# Side-chain changes at a nanobody interface with an ArsR-family regulator

The surface covered by the nanobody lay on an ArsR-family transcriptional regulator from Arcobacteraceae, where a helix meets neighbouring strands and loops. It combined acidic and basic side chains with nonpolar ones, including leucine, cysteine and phenylalanine.

Target sequence: MVKKAKKDISKNKKNIDYQSKVFALLGSEVRFRIVYLLLNNKELCVCDFCDILEMNQSPISQHLRKLKDAGILENKREKLAIFYFIPYSMREILQLLINSKAKE

Starting nanobody sequence: QVQLVESGGGLVQAGGSLRLSCAASGFSSGFSALYWYRQAPGKEREWVAAIDGVTGITEYADSVKGRFTISRDNAKNTVYLQMNSLKPEDTAVYYCYVKRMREYWGQGTQVTVSA

Numbering is sequential along each chain and follows no antibody scheme. All structures and shifts in binding came from computational assessment of predicted interfaces, and none was measured. In each trial, changes were made to the binding loops (CDRs) of the best design so far, called the reference. The first reference was the starting nanobody, which could not be placed on the target with confidence.

## 1. Positions 32, 52 and 101

With S32P + D52A + M101I, the modelled interface improved greatly. The nanobody now had a defined position: Pro32 in CDR1 rested against target Cys45 and Ala81, and Ala52 in CDR2 against target Leu80. In CDR3, Ile101 packed against target Leu44 and Asp48, with a backbone hydrogen bond to the latter.

Proline may have stiffened CDR1, and alanine probably suited the nonpolar leucine better than a charged aspartate did, although no change was isolated. All three were carried forward in the new reference.

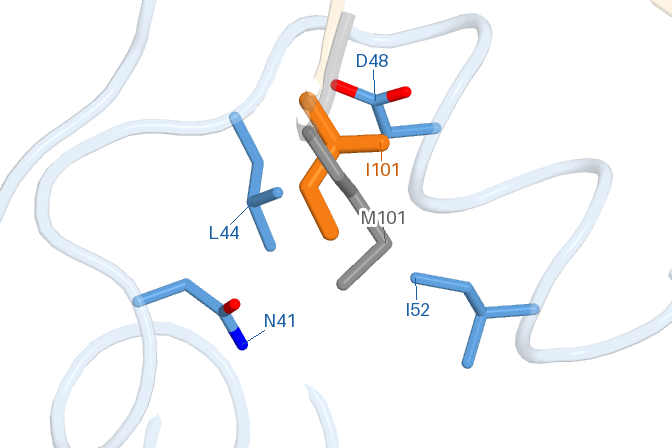
M101I is shown with the old side chain in gray, the new one in orange, and target Asn41, Leu44, Asp48 and Ile52 in blue. Only one of the repeated predictions is pictured each time, with dashes for its possible hydrogen bonds; the text counts only contacts that most of the models share.

## 2. Positions 28, 31 and 57

S28T + F31Y + I57D underperformed the reference by a wide margin in silico and was discarded. Binder Ser28, Phe31 and Ile57 had only grazed target Asp51, Cys47 and Leu80, respectively, yet the variant could not be placed reliably. Such marginal contacts did not explain so large a loss.

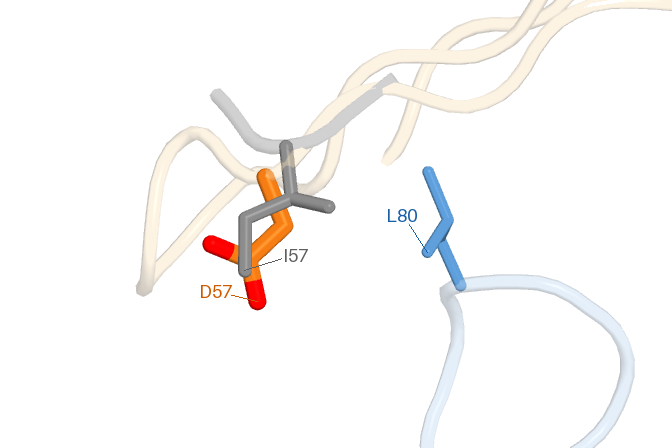
I57D is shown with target Leu80.

## 3. Positions 29, 33 and 51

The S29G + A33L + I51T variant was predicted to bind much more weakly, and it lacked a credible placement. In the reference, Ser29 lay against target Cys47 and hydrogen-bonded to target Asp51 through both backbone and side chain. Binder Ala33 fitted against target Leu80 and Ala81, while binder Ile51 brushed that leucine. Glycine removed the serine hydroxyl and may have loosened the loop, and leucine may have been too large for position 33. The reference was retained.

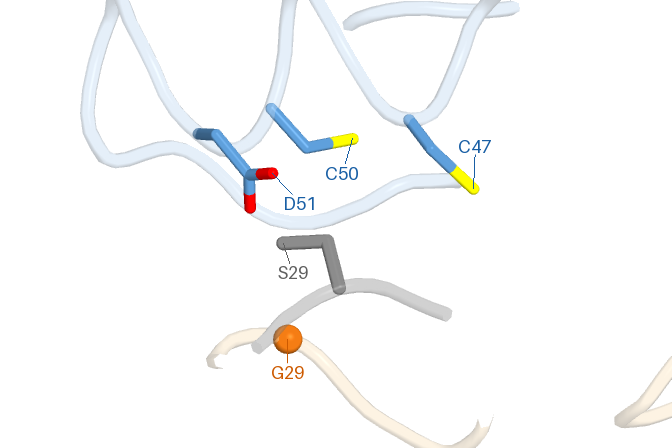
S29G is shown with target Cys47, Cys50 and Asp51.

## 4. Positions 28, 31, 33 and 35

The modelled interface deteriorated sharply with S28G + F31L + A33S + Y35I, and none of these CDR1 changes was kept. Binder Tyr35 had hydrogen-bonded to the backbone of target Glu78 and packed against target Lys79. Isoleucine has neither the reach nor the hydroxyl for that bond, which may explain why the complex became uncertain. Binder Ser33 also brought polarity to a nonpolar contact, and effects from the peripheral positions 28 and 31 could not be excluded.

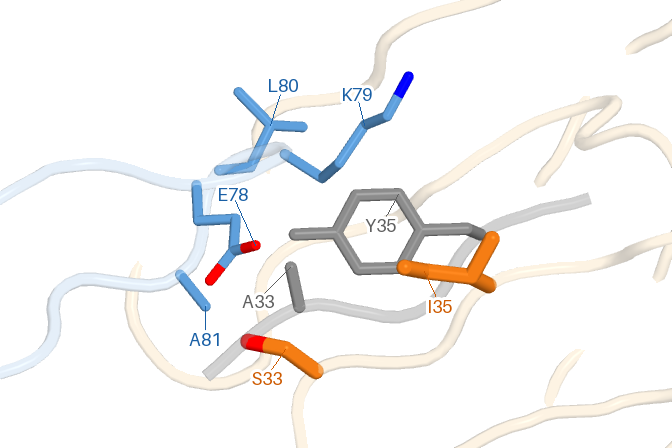
Y35I and A33S are shown with target Glu78, Lys79, Leu80 and Ala81.

## 5. Positions 35, 57 and 99

Much weaker binding was predicted for Y35W + I57Y + K99M, which gave no dependable complex and was dropped. Binder Lys99 in CDR3 had formed salt bridges with target Glu43 and Glu78 while lying against target Phe83. Methionine might preserve such packing but cannot supply the charge. Tryptophan at position 35 remained aromatic but lacked the hydroxyl that had reached the target backbone, and tyrosine added bulk at the marginal position 57. Any of these could have contributed.

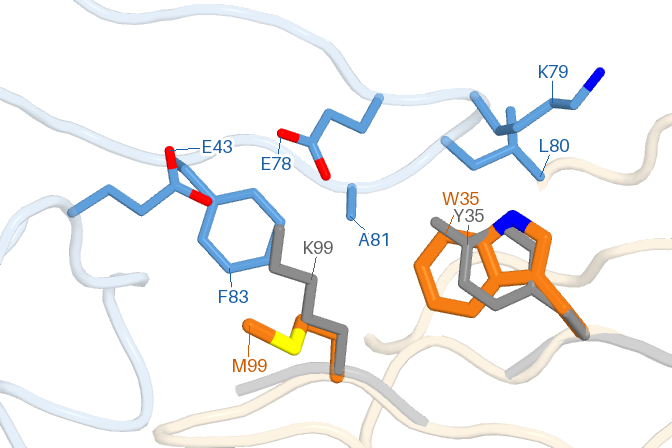
Y35W and K99M, laid onto the reference pose, are shown with target Glu43, Glu78, Lys79 and Phe83.

## 6. Positions 28, 29 and 50

S28Q + S29R + A50S strongly underperformed in silico, so the reference stood. No trustworthy placement remained. A long arginine at position 29 probably could not reproduce the close hydrogen bonding of serine to target Asp51, despite its complementary charge. Alongside it, glutamine lengthened position 28 at the rim, and serine added a hydroxyl where binder Ala50 had rested on target Leu80.

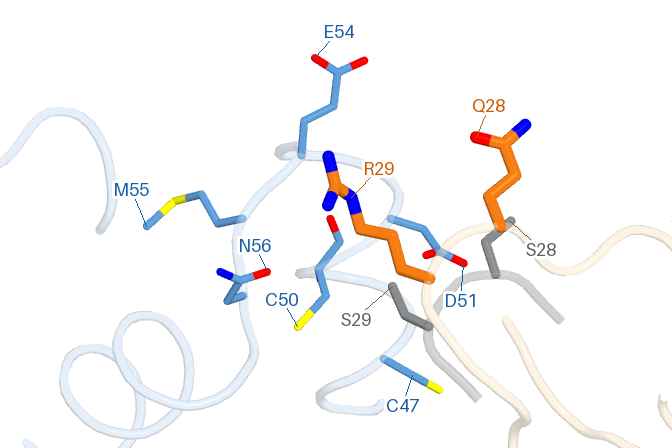
S29R and S28Q are shown with target Cys47, Asp51 and neighbouring residues.

## 7. Positions 32, 59 and 101

After P32F + E59P + I101T, the modelled interface deteriorated severely, and the variant was set aside without a convincing placement. Phenylalanine demanded more room than binder Pro32 had occupied beside target Cys45 and Ala81. Proline could have distorted the backbone where binder Glu59 had packed against target Leu80. Threonine kept the branching of binder Ile101 but offered less nonpolar surface to target Leu44. These effects could not be separated.

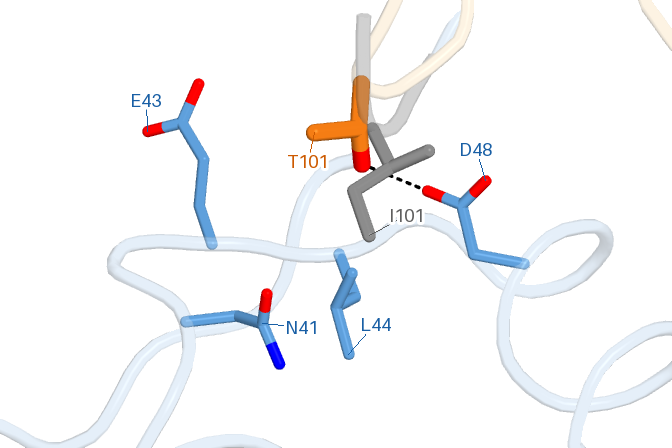
I101T is shown with target Asn41, Glu43, Leu44 and Asp48.

## 8. Positions 54 and 101

V54A + I101E was predicted to bind far more weakly and was rejected. Binder Val54 had scarcely reached target Gln57, so position 101 seemed the likelier reason that the binding mode became unclear. Glutamate there would put a negative charge beside the target's nonpolar Leu44 and acidic Asp48, trading hydrophobic packing for probable repulsion.

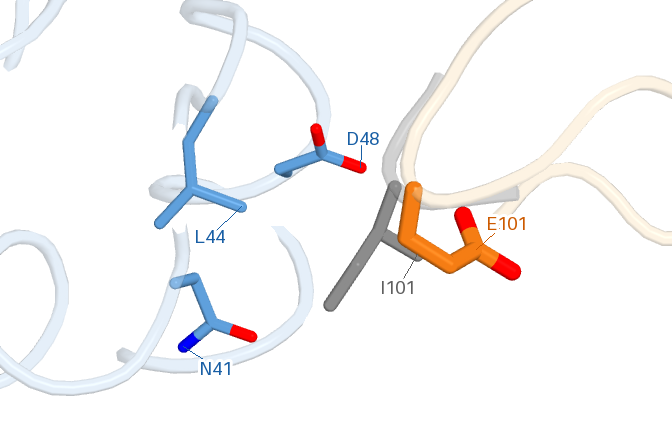
I101E, laid onto the reference pose, is shown with target Asn41, Leu44 and Asp48.

## 9. Positions 29, 32 and 99

In silico, S29V + P32W + K99Y underperformed heavily and was not retained. Valine removed the hydroxyl that had bonded to target Asp51, tyrosine removed the charge paired with target Glu43 and Glu78, and tryptophan replaced the compact proline beside target Cys45. The variant had no reliable placement, suggesting that extra hydrophobic bulk was a poor substitute for matched shape and polarity.

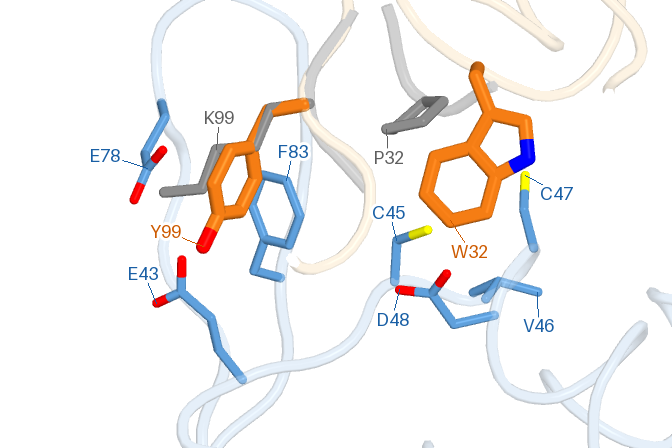
P32W and K99Y, laid onto the reference pose, are shown with target Glu43, Cys45, Glu78 and Phe83.

## 10. Positions 29 and 32

The modelled interface deteriorated greatly with S29N + P32M, leaving the reference unchanged. Asparagine can form hydrogen bonds, but its longer amide may not have met target Asp51 as serine did. Methionine is nonpolar enough for target Cys45 and Ala81, but lacks the ring that restrains the backbone. The loss of a defined complex suggested that geometry mattered at one or both positions.

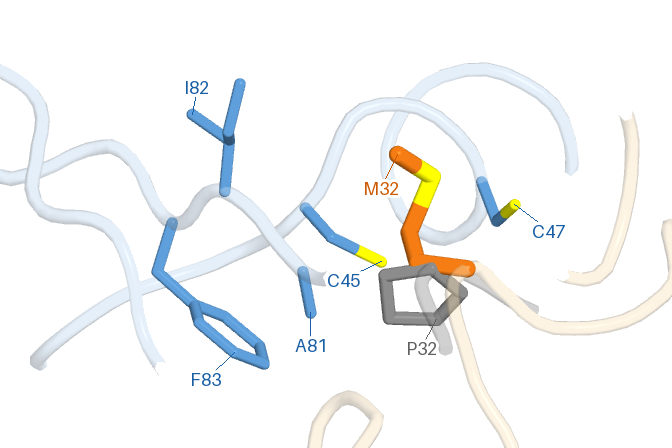
P32M is shown with target Cys45, Cys47, Ala81, Ile82 and Phe83.

## 11. Positions 35 and 100

For Y35A + R100M, predicted binding was far weaker, and the variant was discarded with its placement unresolved. Binder Arg100 in CDR3 had packed along target Cys45, Cys47 and Asp48, hydrogen-bonded to the backbone of target Cys47, and formed salt bridges with target Asp48 and Asp51. Methionine could supply none of those polar interactions with the acidic helix. Because alanine also removed the ring and hydroxyl of binder Tyr35, the loss could not be assigned to the arginine alone.

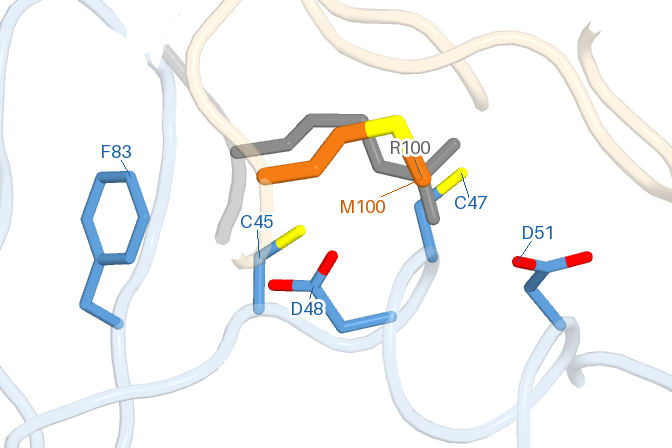
R100M is shown with target Cys45, Cys47, Asp48, Asp51 and Phe83.

## 12. Positions 31 and 32

F31Y + P32Q greatly underperformed the reference in silico and was dropped, having yielded no credible complex. Binder Phe31 had only skimmed target Cys47, whereas binder Pro32 had sat against target Cys45 and Ala81. A flexible, polar glutamine on that nonpolar patch was the more plausible cause, in keeping with the earlier variants that replaced this proline.

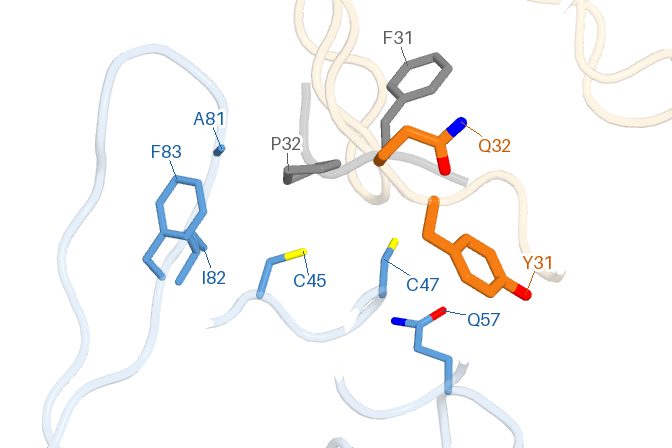
P32Q and F31Y are shown with target Cys45, Cys47, Gln57 and Ala81.

## 13. Positions 33 and 54

With A33Y + V54H, the nanobody was predicted to bind much more weakly, and neither change was kept. The methyl group of binder Ala33 had fitted against target Leu80 and Ala81, where a tyrosine ring probably found too little room. Crowding could account for the uncertain placement, although histidine at position 54, near target Gln57, may also have contributed.

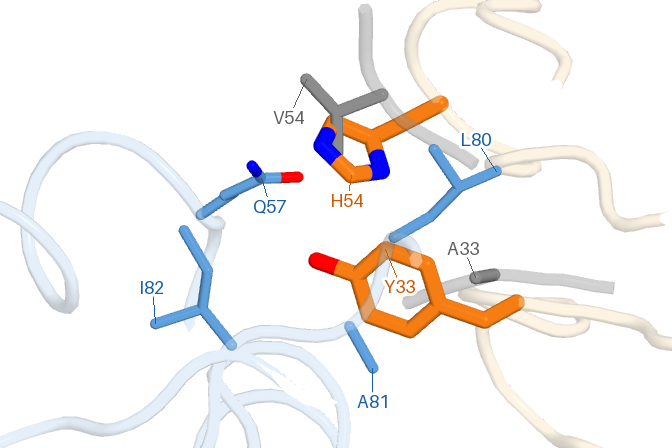
A33Y and V54H are shown with target Gln57, Leu80, Ala81 and Ile82.

## 14. Positions 29, 32, 99 and 101

S29R + P32R + K99R + I101V caused the modelled interface to deteriorate sharply, and the reference stood. The CDR3 changes were conservative, retaining a positive charge for target Glu43 and Glu78 and a nonpolar group for target Leu44. The CDR1 changes, however, replaced small, closely fitted residues with long arginines. No secure placement survived, so adding positive charge near an acidic surface apparently did not compensate for lost fit.

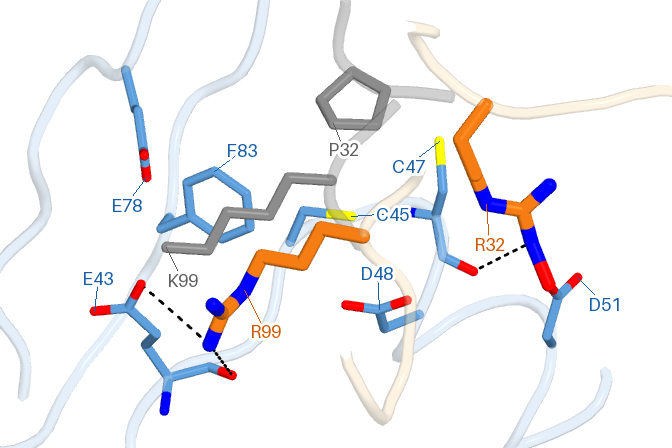
K99R and P32R are shown with target Glu43, Cys45, Asp48, Asp51 and Glu78.

## 15. Positions 28 and 57

S28K + I57D outperformed the reference in silico and replaced it. Like their predecessors, binder Lys28 and Asp57 only grazed target Asp51 and Leu80, respectively. Elsewhere, binder Tyr35 gained a hydrogen bond to the backbone of target Lys79, while binder Ala50 ceased to pack against target Leu80.

Lysine may have been attracted to the acidic helix from a distance, but no salt bridge appeared, and the contacts did not clearly explain the gain. The result also suggested that I57D alone had not caused the loss in trial 2.

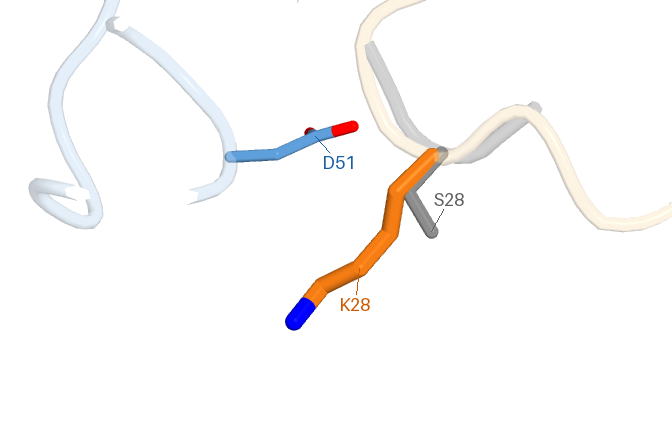
S28K is shown with target Asp51.

## 16. Positions 31, 53, 55 and 101

Tighter binding was predicted for F31Y + G53R + T55S + I101M, and all four changes were kept. Binder Tyr31 touched target Cys47 as lightly as phenylalanine had, and positions 53 and 55 made no persistent target contact before or after. Binder Met101 preserved the packing against target Leu44 and the backbone hydrogen bond to target Asp48, but no longer packed against that aspartate. Binder Ala33 also lost its packing against target Ala81.

These contacts did not account for the improvement. The return to methionine did show that Ile101 was dispensable in this background, pointing to S32P, D52A or both as the likely source of the gain in trial 1.

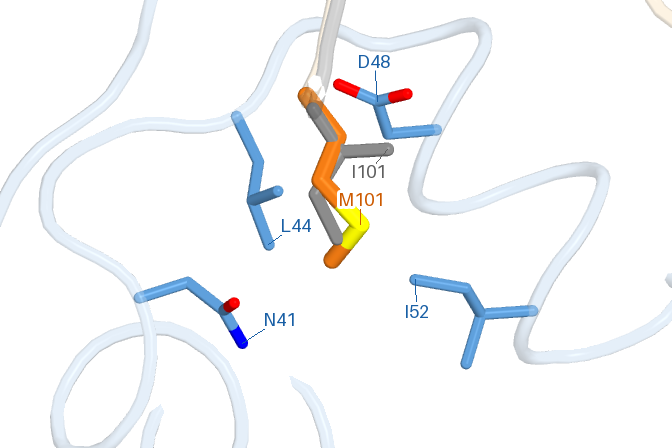
I101M is shown with target Asn41, Leu44, Asp48 and Ile52.

## The final design and the preferences of the target

The design from trial 16 was the best overall, with a confidently modelled interface and far tighter predicted binding than the start. It differed from the starting nanobody by S28K + F31Y + S32P + D52A + G53R + T55S + I57D.

Final nanobody sequence: QVQLVESGGGLVQAGGSLRLSCAASGFKSGYPALYWYRQAPGKEREWVAAIARVSGDTEYADSVKGRFTISRDNAKNTVYLQMNSLKPEDTAVYYCYVKRMREYWGQGTQVTVSA

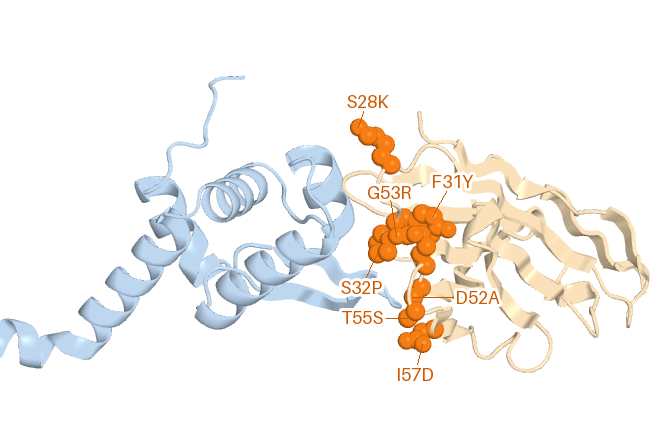
The final complex is shown with the target in pale blue, the binder in pale orange, and side chains that differ from the start as orange spheres.

Since every trial combined changes, preferences at single positions remained inferences. In CDR3, the predictions favored positive charges matched to particular acids: Lys99 for target Glu43 and Glu78, and Arg100 for target Asp48 and Asp51. Beside them, methionine or isoleucine at position 101 covered target Leu44.

In CDR1, they favored a small hydrogen-bonding Ser29 at target Asp51, a compact Pro32 on target Cys45 and Ala81, and Tyr35 reaching the backbone of target Glu78 and Lys79. The small, nonpolar binder residues Ala33 and Ala52 accommodated target Leu80. Binder Glu59 also lay against that leucine and formed a salt bridge with target Arg77, while Trp47 of the nanobody framework packed against target Lys79.

The predictions argued against replacing binder Ser29, Pro32 or Tyr35, adding bulk or polarity at position 33, neutralizing position 99 or 100, and placing an acid at position 52 or 101. They favored preserving this closely fitted core and varying the rim, at binder positions 28, 31, 53, 55 and 57, although even there the outcome depended on the combination.